Designing a nanobody against DNA topoisomerase IV

The target is DNA topoisomerase IV, possibly just one domain of it: MKKIVLLIPILLLFTACYSPQRDCVQFKTGSFQFESYLNGELVTSTFVRNDSIEIDRFQGKTDTSSVRWINDCEYIVKNLNPKNMAEEKPLHIKILTTDRNSYTFEYGLVGQTKKQKGSVTKID

The starting nanobody, numbered sequentially along the chain: QVQLVETGGGLVQTGGSLRLSCKASGRISSIDSMGWFRQAPGKERDFVAKIDWDDGDKTYADSVKGRFTISRDNASNMVYLLMNNLKPEDTAVYYCAAGKLYITPTGTRLAGVYWGQGTQVTVSS

This is the structural model for those sequences.
Amino acid sequence: MKKIVLLIPILLLFTACYSPQRDCVQFKTGSFQFESYLNGELVTSTFVRNDSIEIDRFQGKTDTSSVRWINDCEYIVKNLNPKNMAEEKPLHIKILTTDRNSYTFEYGLVGQTKKQKGSVTKID
Amino acid sequence: QVQLVETGGGLVQTGGSLRLSCKASGRISSIDSMGWFRQAPGKERDFVAKIDWDDGDKTYADSVKGRFTISRDNASNMVYLLMNNLKPEDTAVYYCAAGKLYITPTGTRLAGVYWGQGTQVTVSS
Repeated sequence: MKKIVLLIPILLLFTACYSPQRDCVQFKTGSFQFESYLNGELVTSTFVRNDSIEIDRFQGKTDTSSVRWINDCEYIVKNLNPKNMAEEKPLHIKILTTDRNSYTFEYGLVGQTKKQKGSVTKID
Repeated sequence: QVQLVETGGGLVQTGGSLRLSCKASGRISSIDSMGWFRQAPGKERDFVAKIDWDDGDKTYADSVKGRFTISRDNASNMVYLLMNNLKPEDTAVYYCAAGKLYITPTGTRLAGVYWGQGTQVTVSS
């Protein structure tokens, strides 16, 4: 009888170690900041997302995109007013890990196997 | 820095063929696409064809579709434009171009374009 009681606490510790790393739903809406390098210079993009629209501000330019969630952690971004062929290309984003105010992700062009990784911070 | 050098231009009769070549050198690992533009006298520089570097996806202007073929050799960093059934309106300076994309989780932007010196193509009637 005492052996069974001791095994229950040990099993609970193992389940705590394997808890999910993602709570993606908290990032479906909000204000966010992304930093990256462009031509060796650190640049910043800020964006606001709701369930269906994302508005990005980068270097004084504003772009509006549609957002379509495939599941809780993956979504497609497509520019609604593309000004060239590069901006016509839709993006696939997959959230990899989440934290209290940030998430990591991989992203790339729809239909391509090449992916990049990044991190964003929720600023609201 | 990326440098592009075009070869293969020249004079050809209507209905003839030419193959343009573009050699890329320098920091070529940073380019995402290569292509061809052309500029006829008194006109703006027009898009002709583009090939994406990683997946080989090809795009053509309507005016050349079915007559021109873009291809690449990544081992030699070469891009080719095979021009068949040439017409007098194809007469132009042809420029090789290389595009660098800036891809973020919010969108894709053209971060830069590198240009070659151009090669003259003249199609006589």

All structures and binding effects here are model predictions, and experiments might show otherwise.

1. The starting nanobody is our first reference. Its CDR2 residue D52 forms a salt bridge with target K89, while in CDR3, G107 grazes target L91 and T108 rests on target A86. What does D52E+G107R+T108V do to predicted binding? It strengthens it, and this variant becomes the reference. E52 keeps the bridge, R107 pairs with target D63, and V108 packs against target A86, K89, L91 and L109. Matching charge and added nonpolar contact probably outweigh some polar bonds lost elsewhere in CDR3.

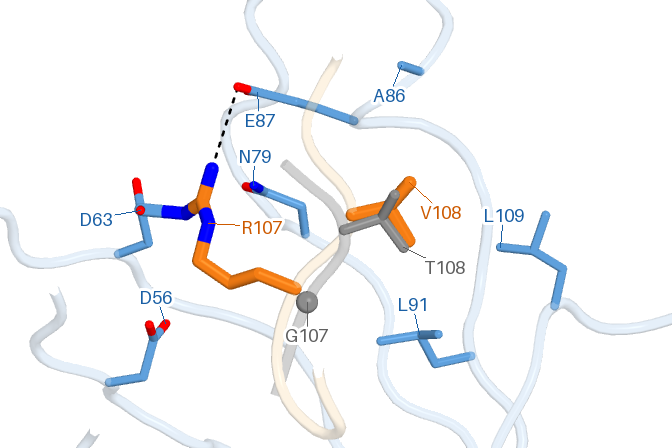
T108V and G107R near target D56, D63, A86, L91 and L109, with old side chains gray, new ones orange and target residues blue. Throughout, dashed lines are the polar contacts of just the one model drawn; a bond that most other predictions lack is treated as absent in the text.

2. Binder D55 brushes target G111 and Q112, and binder T104 brushes target L91 and Y107. True or false: D55N+T104S is expected to favor binding. True, and both substitutions are kept. N55 hydrogen-bonds to the backbone of target G111, while S104 retains the same light contacts. The new bond may explain the gain, which comes despite binder R107 losing its bridge to target D63.

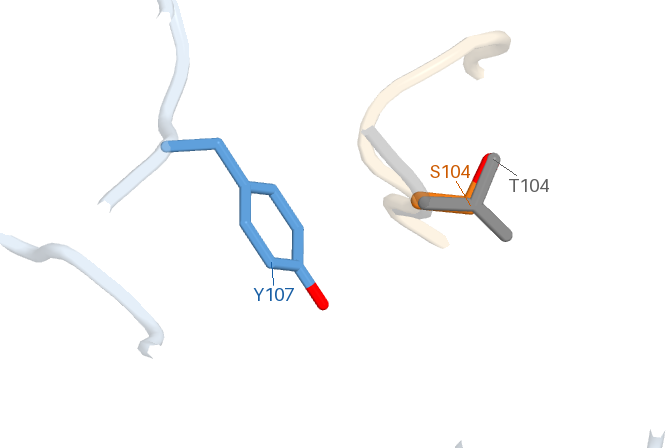
T104S beside target Y107.

3. Binder T106 packs on target F47 and hydrogen-bonds to target D56. Binder R107 engages target S45, D56 and F58, while S29 in CDR1 has no steady contact. Is S29P+T106L+R107K predicted to bind more tightly than the reference? No, binding is weaker. L106 adds contact with target F34 but cannot hydrogen-bond to D56. K107 pairs with target D56 and D63 but leaves S45 and F58, and binder E52 loses its salt bridge. Extra nonpolar bulk seems a poor trade for those interactions.

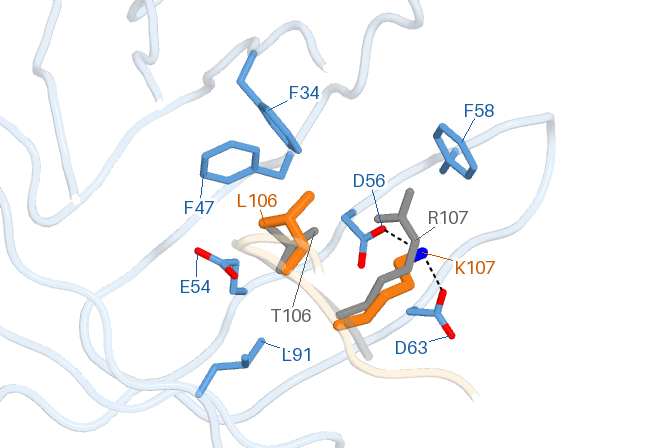
T106L and R107K among target F34, F47, D56, F58 and D63.

4. Binder E52 bridges to target K89, binder P105 sits against target F34, F105 and Y107, and binder V108 lies on target A86, K89, L91 and L109. Say we engineer E52D+P105M+V108N: a predicted gain, a loss, or no real change? A large loss. No reliable pose emerges, so the new contacts are unknown. Giving up proline's rigidity and putting a polar amide on a largely nonpolar patch are both plausible causes.

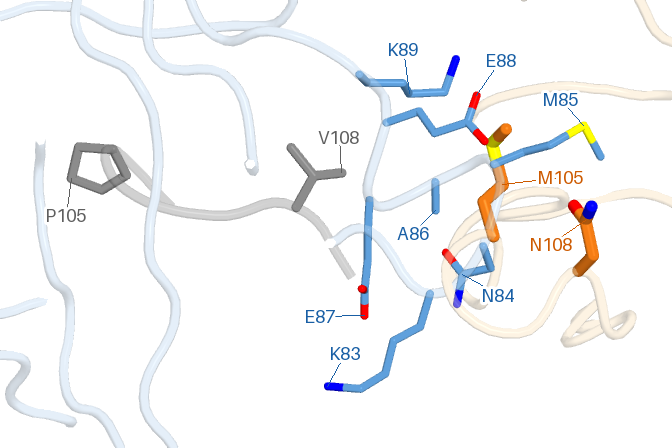
P105M and V108N, laid onto the reference pose, with target M85, A86, E87 and K89.

5. In the binder, L101 packs on target K89, Y102 packs on target L38, and S29 has no lasting partner. Does S29D+L101N+Y102R reduce predicted affinity? Yes, sharply, and the binding geometry becomes uncertain. Asparagine and arginine may be too polar to replace the leucine and the aromatic ring.

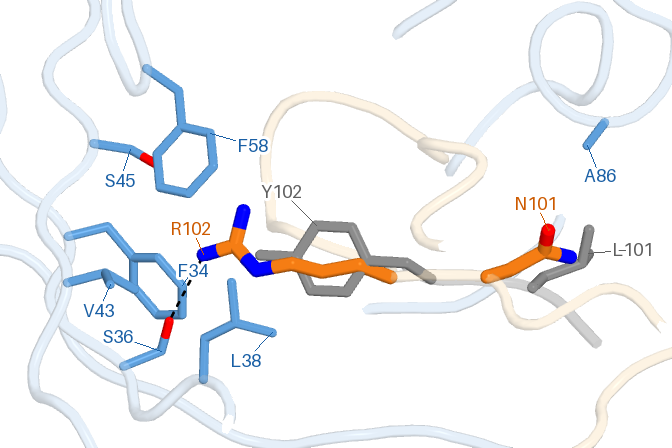
Y102R and L101N near target S36, L38, V43 and F58.

6. Binder K50 sits close to the like charge of target K89, and binder R109 forms salt bridges with target D63 and E87. What consequence does K50R+R109L have for modelled binding? Essentially none, so the reference stands. L109 packs on target F58 and E87, and binder Y102 gains target S36, V43 and F58. R50 only grazes target M85, which binder F47 no longer packs against. The new packing may roughly offset the losses.

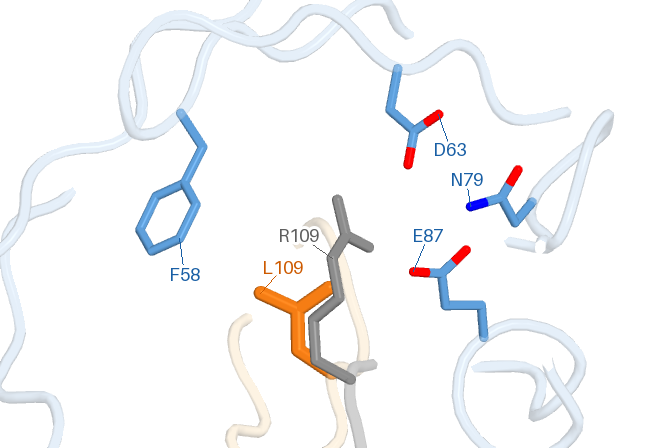
R109L with target F58, D63 and E87.

7. Binder S104 lightly touches target L91 and Y107, P105 meets the target's aromatic cluster, and V108 covers the patch around target L91. True or false: S104P+P105S+V108A should favor binding in the prediction. False; it strongly disfavors it, leaving no trustworthy pose. Moving the proline may reshape CDR3, and the smaller side chains at 105 and 108 would offer less nonpolar surface.

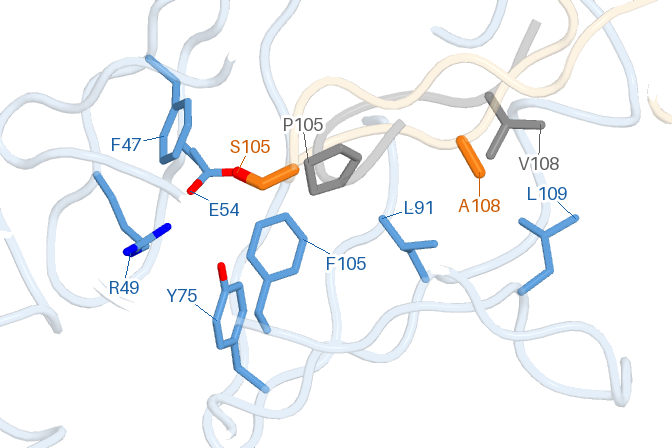
P105S and V108A near target F47, L91, F105 and L109.

8. Binder R109 still pairs with target D63 and E87, and S30 in CDR1 has no stable contact. Is S30D+R109M computed to bind more tightly? Yes, and it becomes the reference. M109 packs on target F58, binder Y102 gains the same contacts as in step 6, and D30 finds no partner. Together, these steps suggest that nonpolar packing can replace the salt bridges at 109, though they do not establish that methionine beats leucine.

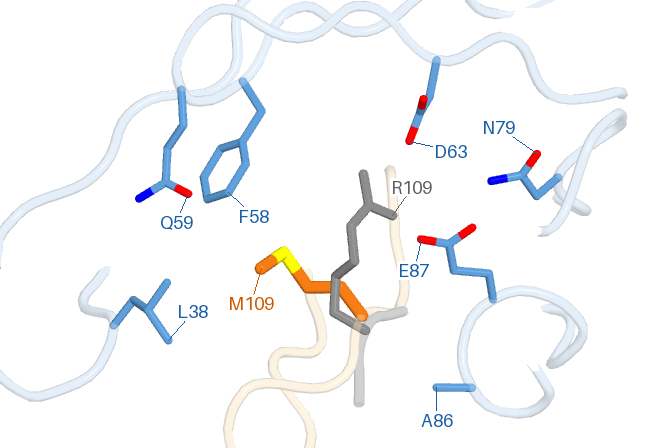
R109M with target L38, F58, D63 and E87.

9. Binder A111 skims target L38 and N39, while binder W53 and G99 make no steady target contact. Suppose we introduce W53L+G99I+A111K: does predicted binding rise, fall or hold? It rises, and all three carry forward. K111 packs on target L38, presumably through its hydrocarbon stem. L53 and I99 remain without partners and binder Y102 loses target S36 and V43, so the contacts explain this gain only partly.

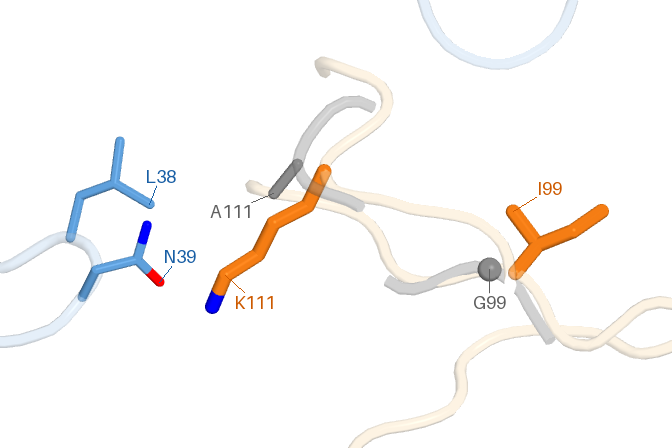
A111K and G99I with target L38 and N39.

10. Binder R107 now bridges to target D56 and D63, hydrogen-bonds to the D56 backbone and packs on target F58. Binder L110 just reaches target N84 and A86. Does R107T+L110K lower the expected affinity? Yes, greatly. T107 merely rests against D63, and K110 has no steady contact. A short, neutral threonine cannot pair with the aspartates, which is probably the main cost.

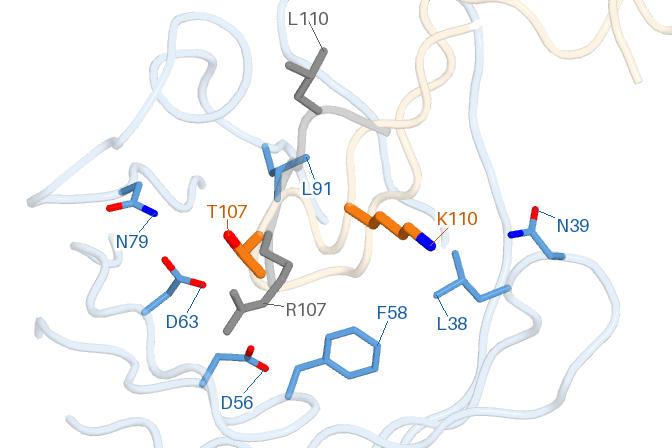
R107T and L110K near target D56, F58 and D63.

11. Binder K50 lies on target M85, K111 lies on target L38, and R107 holds the target's aspartate pair. How does K50R+R107W+K111R affect predicted binding? It becomes much weaker, with no dependable pose. K50R appeared in the neutral step 6, so suspicion falls mainly on the bulky, uncharged W107, although R111 could contribute.

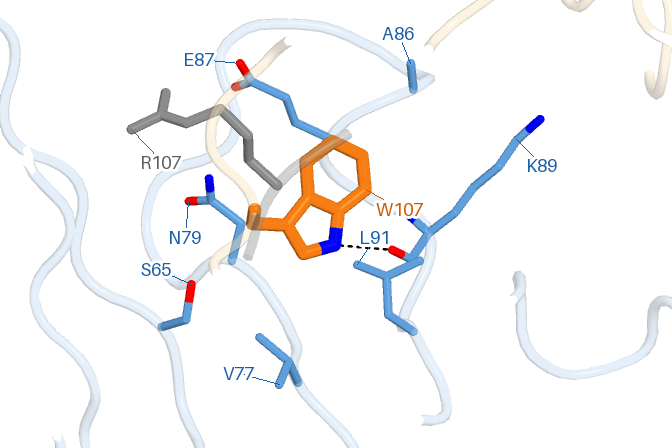
R107W near target S65, V77, N79 and L91.

12. Binder E52 pairs with target K89 and hydrogen-bonds to target Q112. Binder Y102 packs on target L38 and F58, while I28 has no steady contact. True or false: I28T+E52D+Y102F is predicted to help binding. False; it weakens it. F102 preserves the packing, while D52 keeps Q112 but loses K89. The shorter acid probably reaches that lysine less easily, though the missing tyrosine hydroxyl may also matter.

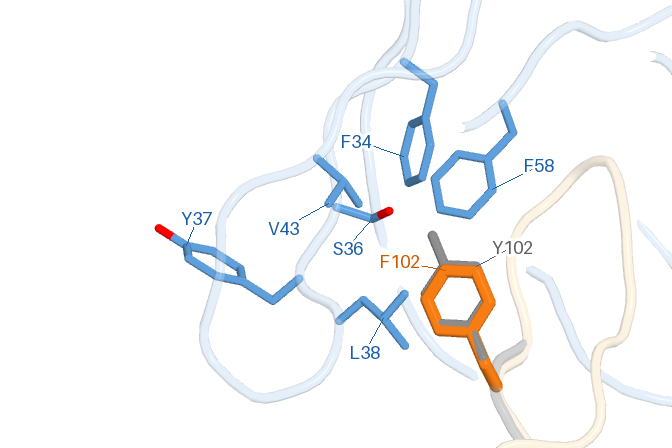
Y102F among target S36, L38, V43 and F58.

13. Binder E52 and Y102 have those same partners, and binder L110 grazes target N84 and A86. Does E52D+Y102I+L110F bind more tightly in the model? No, far more weakly. D52 again misses target K89, I102 keeps target L38 but loses F58, and F110 gains nothing. Binder K111 also leaves L38. Losing the ring at 102 may compound the lost salt bridge.

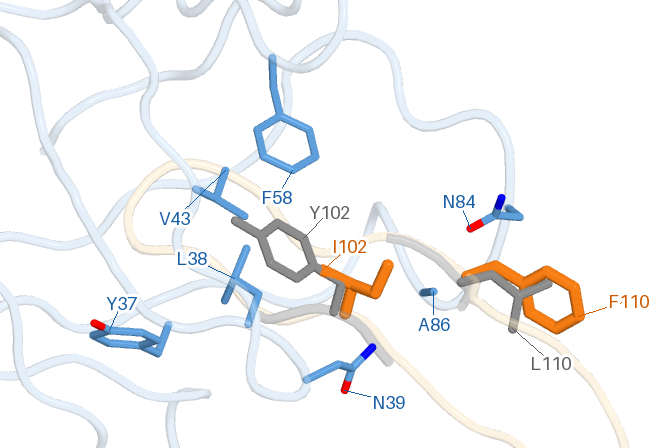
Y102I and L110F with target L38, F58, N84 and A86.

14. Binder D54 packs on target Q112 and hydrogen-bonds to target T113 and the backbone of T113 and K114. Binder Y102 lies on target L38 and F58, and P105 on the aromatic cluster. Say we make D54I+Y102F+P105A: a computed gain, a loss, or neither? A large loss. F102 and A105 keep their partners, but I54 loses the hydrogen bonds, and binder E52 loses its bond to Q112. Isoleucine probably unfastens CDR2 from this target loop, and alanine may leave CDR3 floppier.

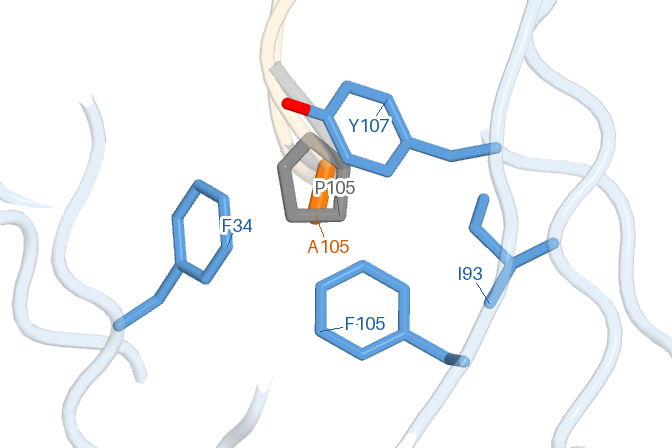
P105A against target F34, I93, F105 and Y107.

15. Binder S33 in CDR1 and D57 in CDR2 lack steady contacts, and L110 only skims target N84 and A86. Does S33D+D57A+L110I reduce predicted affinity? No, it raises it, giving a new reference. D33 forms a salt bridge with target K89, binder D32 pairs with target K114, and I110 packs on A86. A57 has no partner. Acids facing the target's lysines and a snugger fit at 110 are both likely contributors.

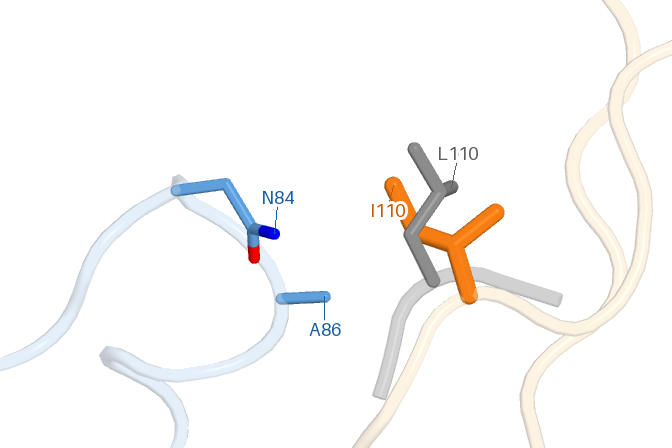
L110I beside target N84 and A86.

16. Binder K50 packs on target M85 near K89, I103 packs on target Y107 and L109, and P105 contacts target F34, F105 and Y107. What does K50W+I103L+P105S do to expected binding? It weakens it, so the reference stays. W50 keeps M85 and L103 broadens its contacts, but S105 retains only F105. Losing the proline's rigid, nonpolar ring likely outweighs those additions.

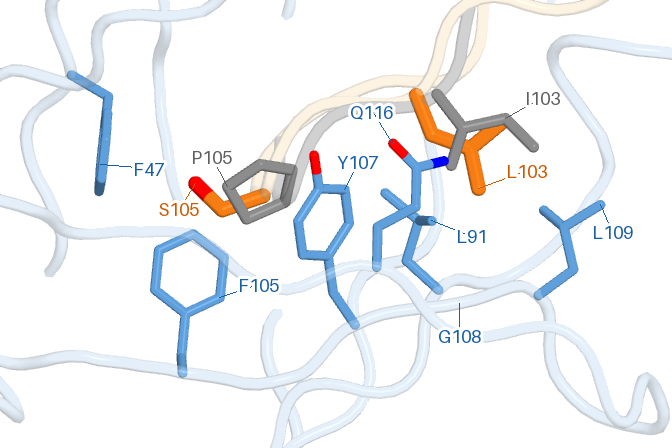
P105S and I103L with target L91, F105, Y107 and L109.

The best design is the one from step 15, which combines steps 1, 2, 8, 9 and 15. It has a confidently modelled interface and is predicted to bind far better than the start.

Its sequence is: QVQLVETGGGLVQTGGSLRLSCKASGRISDIDDMGWFRQAPGKERDFVAKIELDNGAKTYADSVKGRFTISRDNASNMVYLLMNNLKPEDTAVYYCAAIKLYISPTRVMIKGVYWGQGTQVTVSS

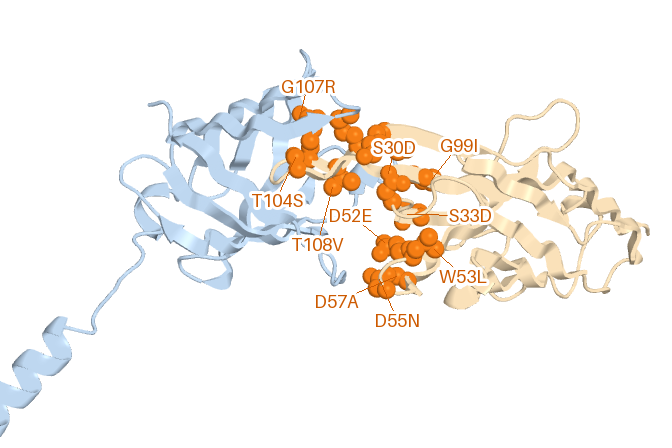
The final complex, with the target pale blue, the binder pale orange and side chains that differ from the start as orange spheres.

The predictions favor a CDR3 that lays nonpolar side chains across the target's strands: P105 on target F34, F105 and Y107, I103 on target Y107 and L109, V108 around target L91, and Y102 on target L38 and F58. Binder M109, I110 and K111 extend this packing. The target's acidic patch suits a hydroxyl at binder 106 for D56 and an arginine at binder 107 for D56 and D63.

In CDR1 and CDR2, the predictions favor acids facing the target's lysines, with D33 and E52 at K89 and D32 at K114. Binder D54 and N55 supply hydrogen bonds to the target loop from G111 to K114.

They argue against replacing binder P105, Y102 or R107, shortening E52, making 54 or 106 nonpolar, and making 108 smaller or polar. Since every substitution was tested alongside others, these preferences for single positions remain inferences.